# Minibinder swaps against an antibiotic biosynthesis monooxygenase

The target was an antibiotic biosynthesis monooxygenase from the Bacteroidota/Chlorobiota group.

Target sequence: MLIRIVRLTLDPAHGDAFYDHFESVAPRIRQFDGCEHLELWTDAAYPNVVITHSHWADDDALQAYRKSELFRSAWATVKPLFAARPQAFSANVAHPASDIEAALPNT

Starting binder sequence: QSLRELMKEIIEKNRDAFESLVPGIDEEEALEIIEKYEDEVRAGYEKYKNDEDAFVEWLADFLWKKQ

In silico complex, binder last:
Amino acid sequence: MLIRIVRLTLDPAHGDAFYDHFESVAPRIRQFDGCEHLELWTDAAYPNVVITHSHWADDDALQAYRKSELFRSAWATVKPLFAARPQAFSANVAHPASDIEAALPNT
Amino acid sequence: QSLRELMKEIIEKNRDAFESLVPGIDEEEALEIIEKYEDEVRAGYEKYKNDEDAFVEWLADFLWKKQ
Repeated sequence: MLIRIVRLTLDPAHGDAFYDHFESVAPRIRQFDGCEHLELWTDAAYPNVVITHSHWADDDALQAYRKSELFRSAWATVKPLFAARPQAFSANVAHPASDIEAALPNT
Repeated sequence: QSLRELMKEIIEKNRDAFESLVPGIDEEEALEIIEKYEDEVRAGYEKYKNDEDAFVEWLADFLWKKQ
């Protein structure tokens, strides 16, 4: 599983347009082959900064999405709404934490 | 070596940086823009030829502006 984080700085005058677009396209992105999770965050301090958080089966799945007409069309729609160049990165889960450590038998 | 081949090598060597700096552009789209603006890209390469990190930042910004 590959985690993809994309940080976007929106023109403050266009924030609603971005949210409307994300709402309309997100179900199709979430159903794209190899997409395992998709959500949109707002920055806690800067209301014009948003973050997409997605999970992909692997890098090949992410690259297939990035080359798709779905991605190209969605990106072309939202790029005019940006106030700055986007920033992104990909990550792997190295060590997930468990919430249920007390449920382990005979420890 | 053609400009396209040189830029392809630089983009692939710095793939994580380009996917971070210009997440909306894949390699083939980047190469298409580079070919369209060949003279400007050559000038940028000559300006930064001794600092590949500076060239990568410049090229990412150039691609963003031309997309």

All structures and outcomes here were computed rather than measured.

1. The first design made the swap D26->R in a binder loop, where the aspartate only grazed target R66 and K67. Benchmarked against the starting binder, it ranked lower for predicted binding, so the start remained the incumbent. No reliable pose emerged, but a positive side chain may have been unwelcome beside these basic residues.

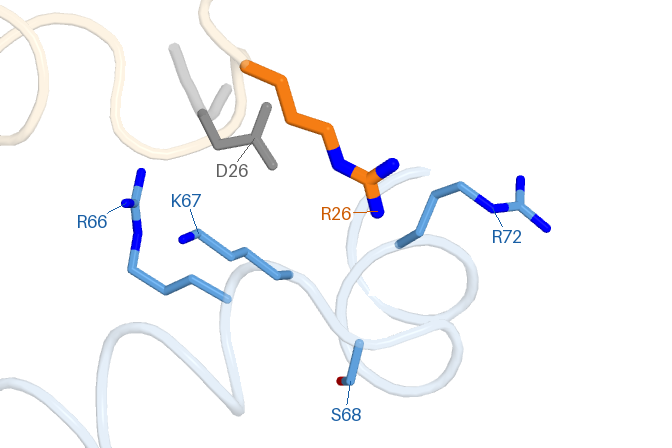
D26->R near target R66, K67 and R72, with the old side chain gray, the new one orange and target residues blue. These views use one predicted model apiece and draw its polar contacts as dashes; the text follows the consensus of the predictions, so the two can differ.

2. D26->N replaced the same aspartate, at the edge of target R66 and K67, with its neutral amide. In silico, affinity improved greatly, and this design became the incumbent. N26 hydrogen-bonded to the backbone of target R66 and packed against F71. Binder E29 and E32 engaged target R72, by packing and a salt bridge respectively, while binder E57 lost its salt bridge to target R85. The amide probably helped because it can donate a hydrogen bond to a backbone carbonyl, which a carboxylate cannot.

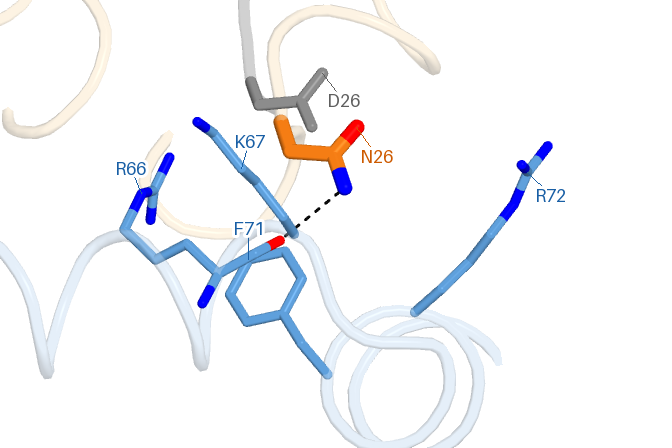
D26->N with target R66, K67, F71 and R72.

3. E19->D shortened a glutamate in the binder's first helix. Its side chain had lain against target R66, formed a salt bridge with it and hydrogen-bonded to Q63, while its backbone bonded to target R4. Predicted target engagement fell far below the incumbent's. D19 kept the polar contacts but no longer packed against R66, suggesting that side-chain length mattered and that charge alone was not enough.

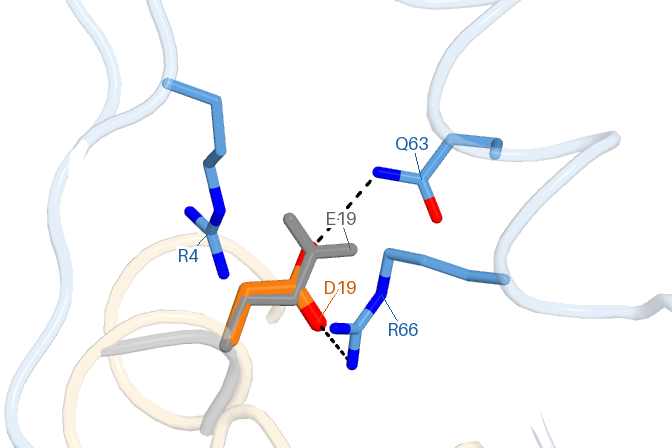
E19->D with target R4, Q63 and R66.

4. P23->M replaced a binder loop proline that nestled against target W75, P86 and A88 and hydrogen-bonded through its backbone to target R66. The design was expected to bind much less avidly than the incumbent. It could not be placed with confidence, so its contacts were unknown. A flexible methionine may have reproduced neither the ring's compact shape nor its restraint on the loop.

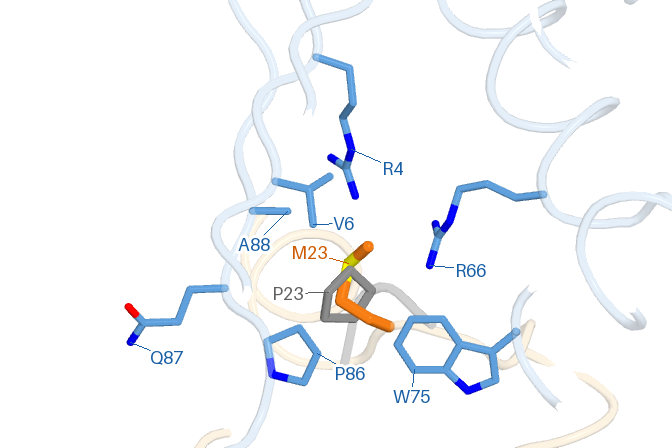
P23->M with target R66, W75, P86 and A88.

5. E19->N put a short, neutral amide in place of the binder glutamate that contacted target R4, Q63 and R66. After the swap, the binder was predicted to hold the target far more loosely than the incumbent did. There was no dependable pose to inspect. Asparagine is as short as aspartate, so insufficient reach along R66 was again a plausible cause.

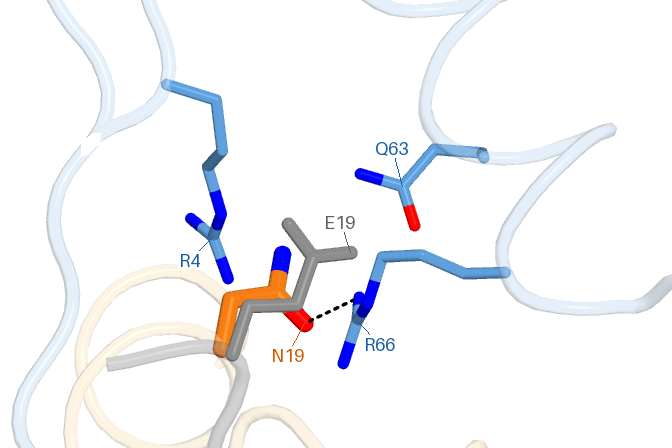
E19->N beside target R4, Q63 and R66.

6. W64->D exchanged a tryptophan in the binder's fourth helix, which rested on target F82, A84, R85 and P86, for a small acid. When this was introduced into the incumbent, computed binding declined sharply. D64 made a salt bridge and a backbone hydrogen bond to target K79, but of the old patch it retained only R85. Binder E19 also came near the like charge of target D59. The new polar contacts apparently could not replace the broad surface of the indole ring.

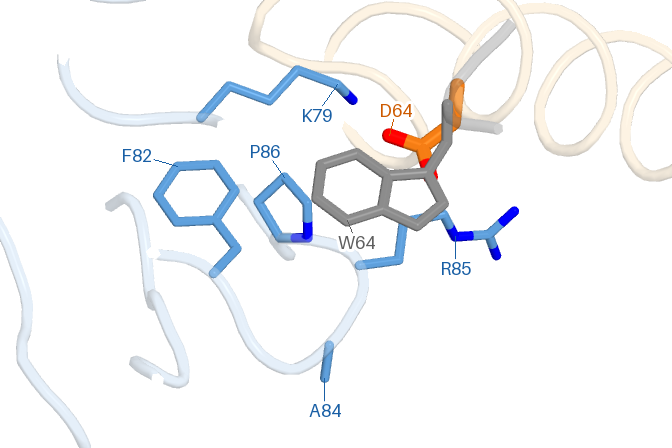
W64->D with target K79, F82, A84, R85 and P86.

7. E19->R reversed the charge of the binder residue that paired with target R66 and bonded to R4 and Q63. Set against the incumbent, the design ranked far lower for predicted binding. Its placement on the target was uncertain. A longer, positive side chain could have crowded or repelled R66.

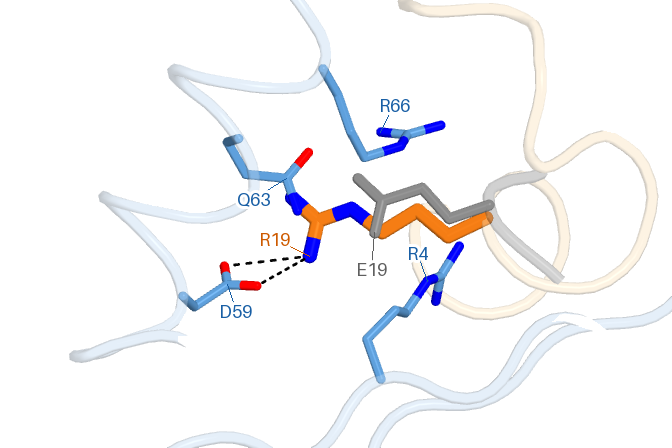
E19->R with target R4, D59, Q63 and R66.

8. N26->T put a branched hydroxyl side chain where the binder's asparagine bonded to the backbone of target R66 and leaned on F71. Modelled affinity dropped steeply relative to the incumbent. T26 only brushed target R66 and K67, binder E32 lost its salt bridge to target R72, and binder E19 approached the like-charged target D59. New links from binder E57 to target R85 and binder Q67 to target W75 did not compensate. Threonine probably lacked the reach to stand in for the amide.

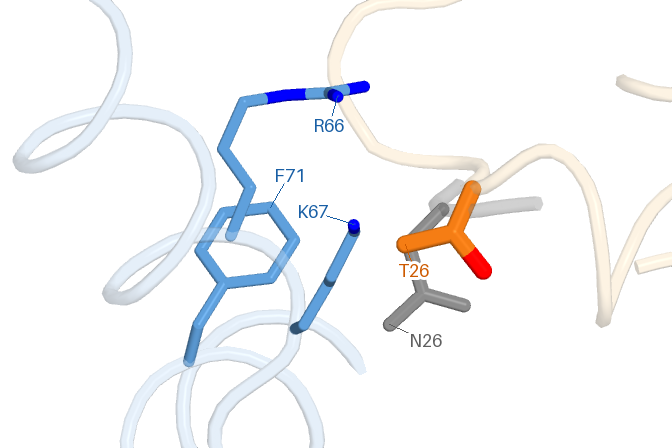
N26->T with target R66, K67 and F71.

9. E19->L placed a hydrophobic side chain where the binder's glutamate met target R4, Q63 and R66. Computed engagement was reduced relative to the incumbent, though less severely than with the earlier swaps here. L19 kept the backbone bond to R4 and the packing against R66, but gave up the Q63 hydrogen bond and the salt bridge. Preserving the packing may have softened the loss of the polar tip.

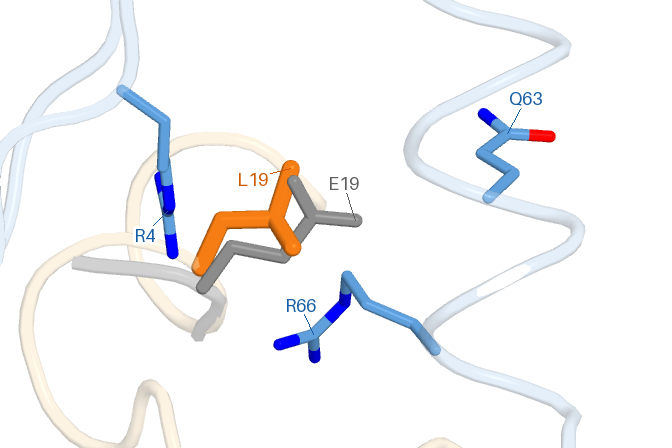
E19->L alongside target R4, Q63 and R66.

10. N26->H introduced an imidazole ring at the binder position that touched target F71 and the backbone of R66. The design was expected to bind less avidly than the incumbent. H26 made only marginal contact with R66, and binder E29 lost a salt bridge to target R72. Binder E57 regained its pairing with target R85, while binder E19 neared target D59. Histidine can donate a hydrogen bond, but its ring presumably fitted this spot less well than the amide.

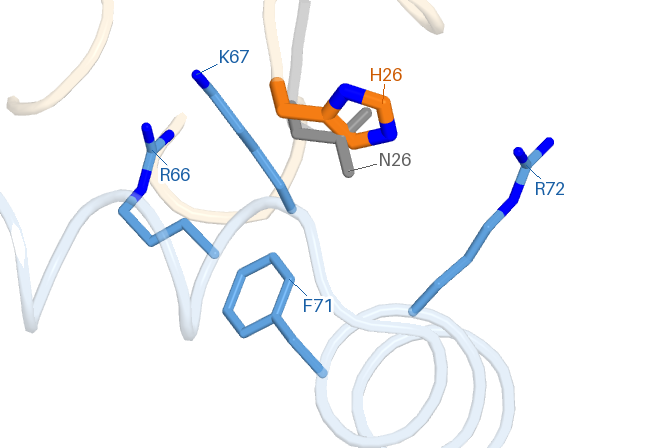
N26->H with target R66, K67, F71 and R72.

11. P23->L substituted leucine for the binder proline seated against target W75, P86 and A88. The predicted hold on the target was much looser than the incumbent's. No trustworthy pose was found. Taken with the methionine result, this suggested that hydrophobicity alone did not satisfy the site.

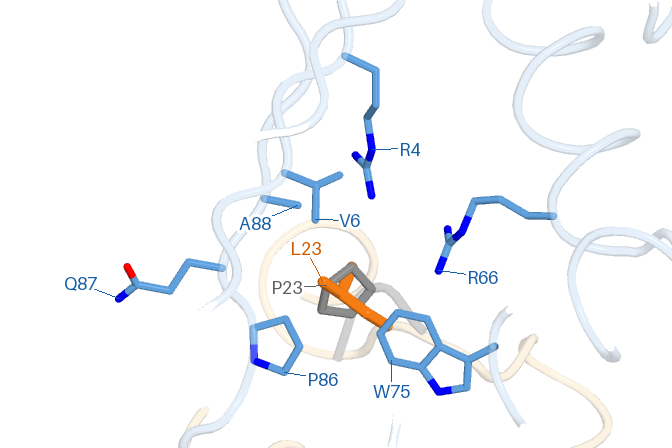
P23->L among target R66, W75, P86 and A88.

12. P23->I brought a beta-branched side chain to the same binder position, where proline met target W75, P86 and A88. With this swap in the incumbent, modelled binding declined heavily. The complex again could not be modelled with confidence. The shared result for methionine, leucine and isoleucine pointed to a need for proline's shape or rigidity, without separating those explanations.

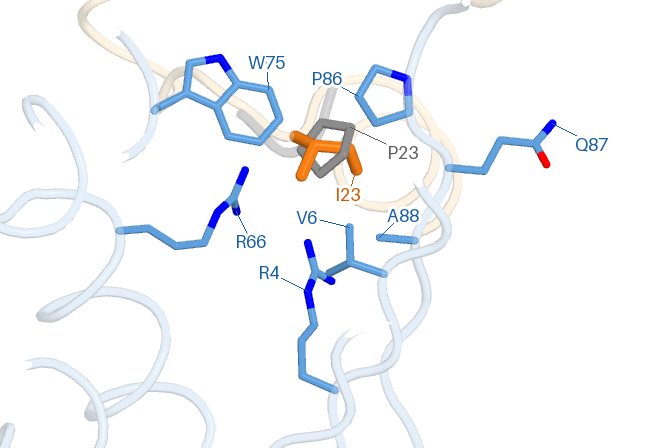
P23->I beside target R66, W75, P86 and A88.

13. I25->A trimmed a binder loop isoleucine that bonded to target R66 through its backbone. Compared with the incumbent, the design ranked far lower for computed binding. The binder shifted on the target, leaving A25 just skimming target R72 and separating binder E19 from its hydrogen bonds and packing at target R4, Q63 and R66. Binder D16 now met target R4 and A88, and the backbone of binder A17 bonded to target R85. The isoleucine side chain may have braced the loop from within the binder.

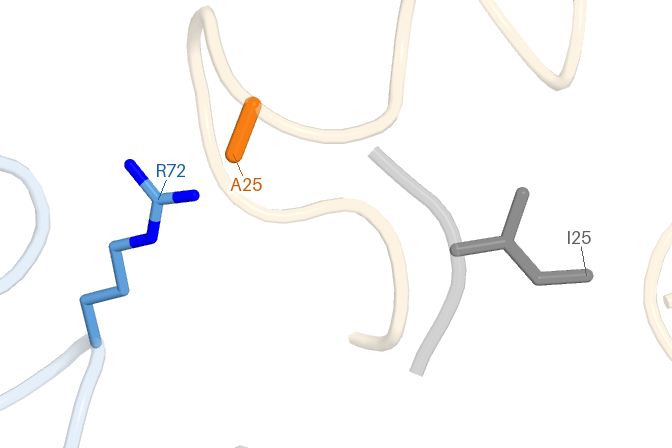
I25->A near target R72, with the old binder laid onto the new pose.

14. A60->K added a long, positive side chain in the binder's fourth helix, where alanine had scarcely reached target R85. The predicted effect was a large reduction in target engagement relative to the incumbent. Without a reliable pose, the cause remained open. Lysine might have repelled R85 or disturbed its salt bridge with the neighbouring binder D61.

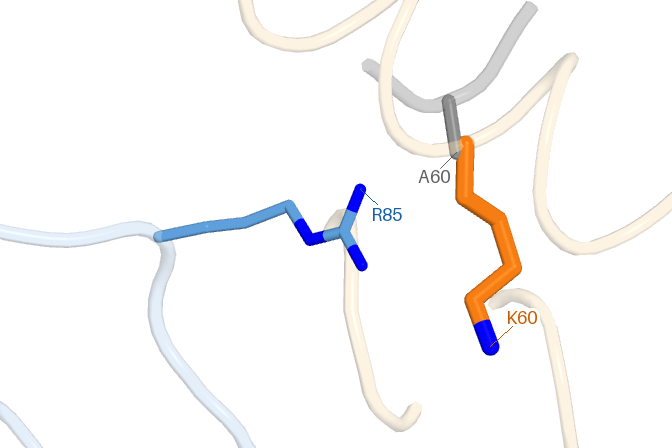
A60->K with target R85.

15. W64->M replaced the binder tryptophan spanning target F82, A84, R85 and P86 with a slimmer hydrophobic residue. The design was predicted to bind far less avidly than the incumbent. M64 still lay against R85 and P86 but no longer covered F82 or A84. Aspartate had lost those contacts too, so the patch seemed to call for a side chain broad enough to span it.

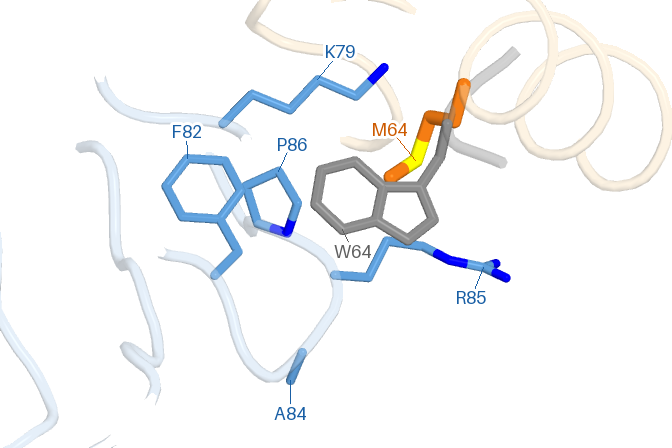
W64->M with target K79, F82, A84, R85 and P86.

16. E19->Q removed the charge but kept the length of the binder glutamate that contacted target R4, Q63 and R66. The modelled binder held the target more tightly than the incumbent did and took its place, carrying N26 and Q19 forward. Q19 kept the backbone bond to R4, the hydrogen bond to Q63 and the packing against R66, losing only the salt bridge. Length and a polar tip therefore seemed to matter more than charge. A neutral amide may also have been more comfortable near the acidic target D59.

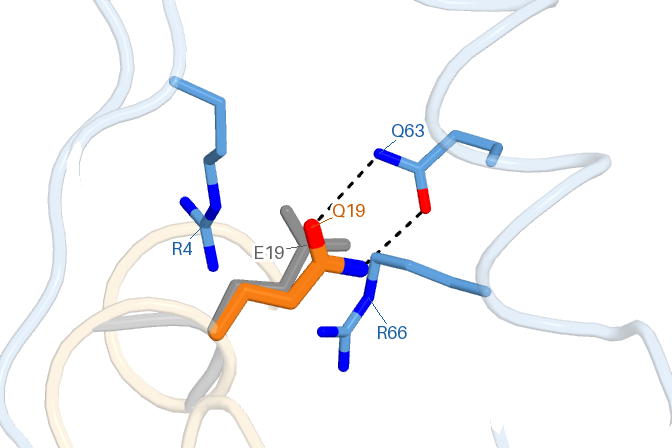
E19->Q with target R4, Q63 and R66.

17. S20->G removed a side chain in the binder's first helix, where serine bonded to the backbone of target A88 through both its own backbone and its hydroxyl. When the swap was introduced, predicted binding held about steady, and the incumbent stayed, with its serine. G20 preserved the backbone-to-backbone bond, and binder V22 gained packing against target R85. The hydroxyl either contributed little or was offset by that new contact.

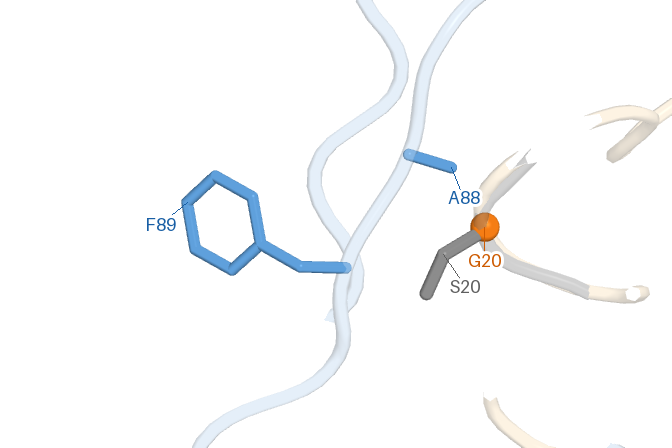
S20->G with target A88 and F89.

18. G24->Y installed an aromatic ring at a binder loop glycine that lightly touched target F71, W75 and K79. Benchmarked against the incumbent, the design ranked much lower for predicted binding. Y24 packed against target W75, K79 and P86, but the backbone of binder L21 lost its hydrogen bond to target R85. Glycine permits backbone angles that other residues resist, so the added packing may have come at the cost of the loop's shape.

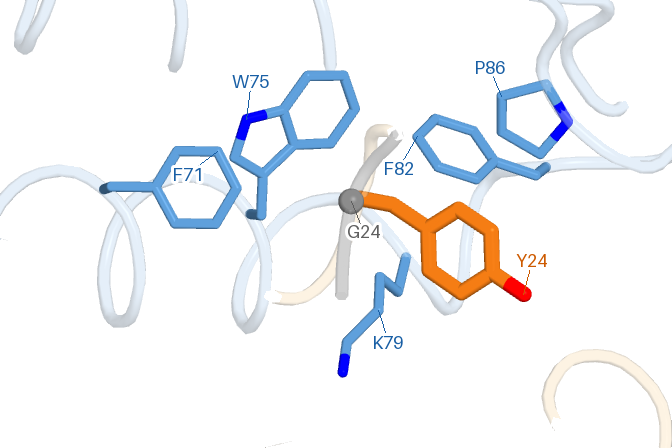
G24->Y with target F71, W75, K79, F82 and P86.

19. R15->M replaced an arginine in the binder's first helix that formed a salt bridge with target D59 and rested against Q63. In silico, affinity declined relative to the incumbent. M15 hardly reached Q63, and binder Q19 traded its packing against target R66 for a hydrogen bond. Losing the charge pair with D59 was the simplest explanation, though the altered packing may have contributed.

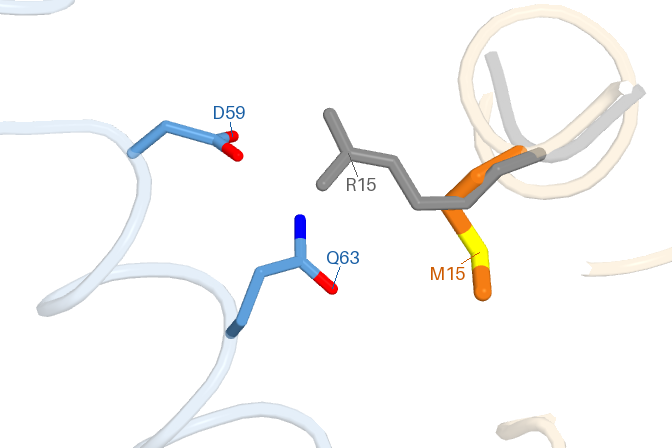
R15->M with target D59 and Q63.

The best design overall was design 16, carrying E19->Q/D26->N. It ranked far above the starting binder for predicted binding, and its interface was modelled with confidence.

Final binder sequence: QSLRELMKEIIEKNRDAFQSLVPGINEEEALEIIEKYEDEVRAGYEKYKNDEDAFVEWLADFLWKKQ

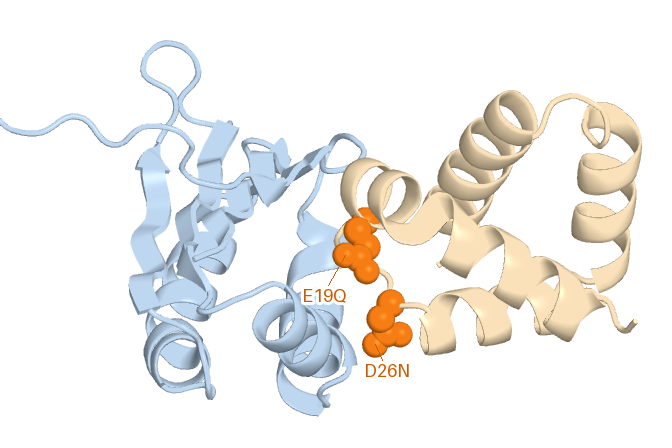
The final complex, with the target pale blue, the binder pale orange and the E19->Q/D26->N side chains as orange spheres.

The predictions favored neutral amides of the appropriate length around target R66. At binder position 26, asparagine reached the R66 backbone and F71. At position 19, glutamine lay along R66 and bonded to Q63. They also favored binder P23 against target W75, P86 and A88, and the broad ring of binder W64 across target F82, A84, R85 and P86. Binder G24 and I25 appeared to support the loop, while S20 tolerated glycine.

Among the charged contacts, the predictions favored keeping binder R15 opposite target D59. Binder E29 and E32 paired with target R72, and binder D61 with target R85, although no swap tested these acids directly. The changes to avoid were positive side chains at binder positions 19, 26 and 60, shorter or nonpolar ones at 19, threonine or histidine at 26, aliphatic or methionine replacements for P23, a bulky ring at 24, and smaller side chains at 25 and 64.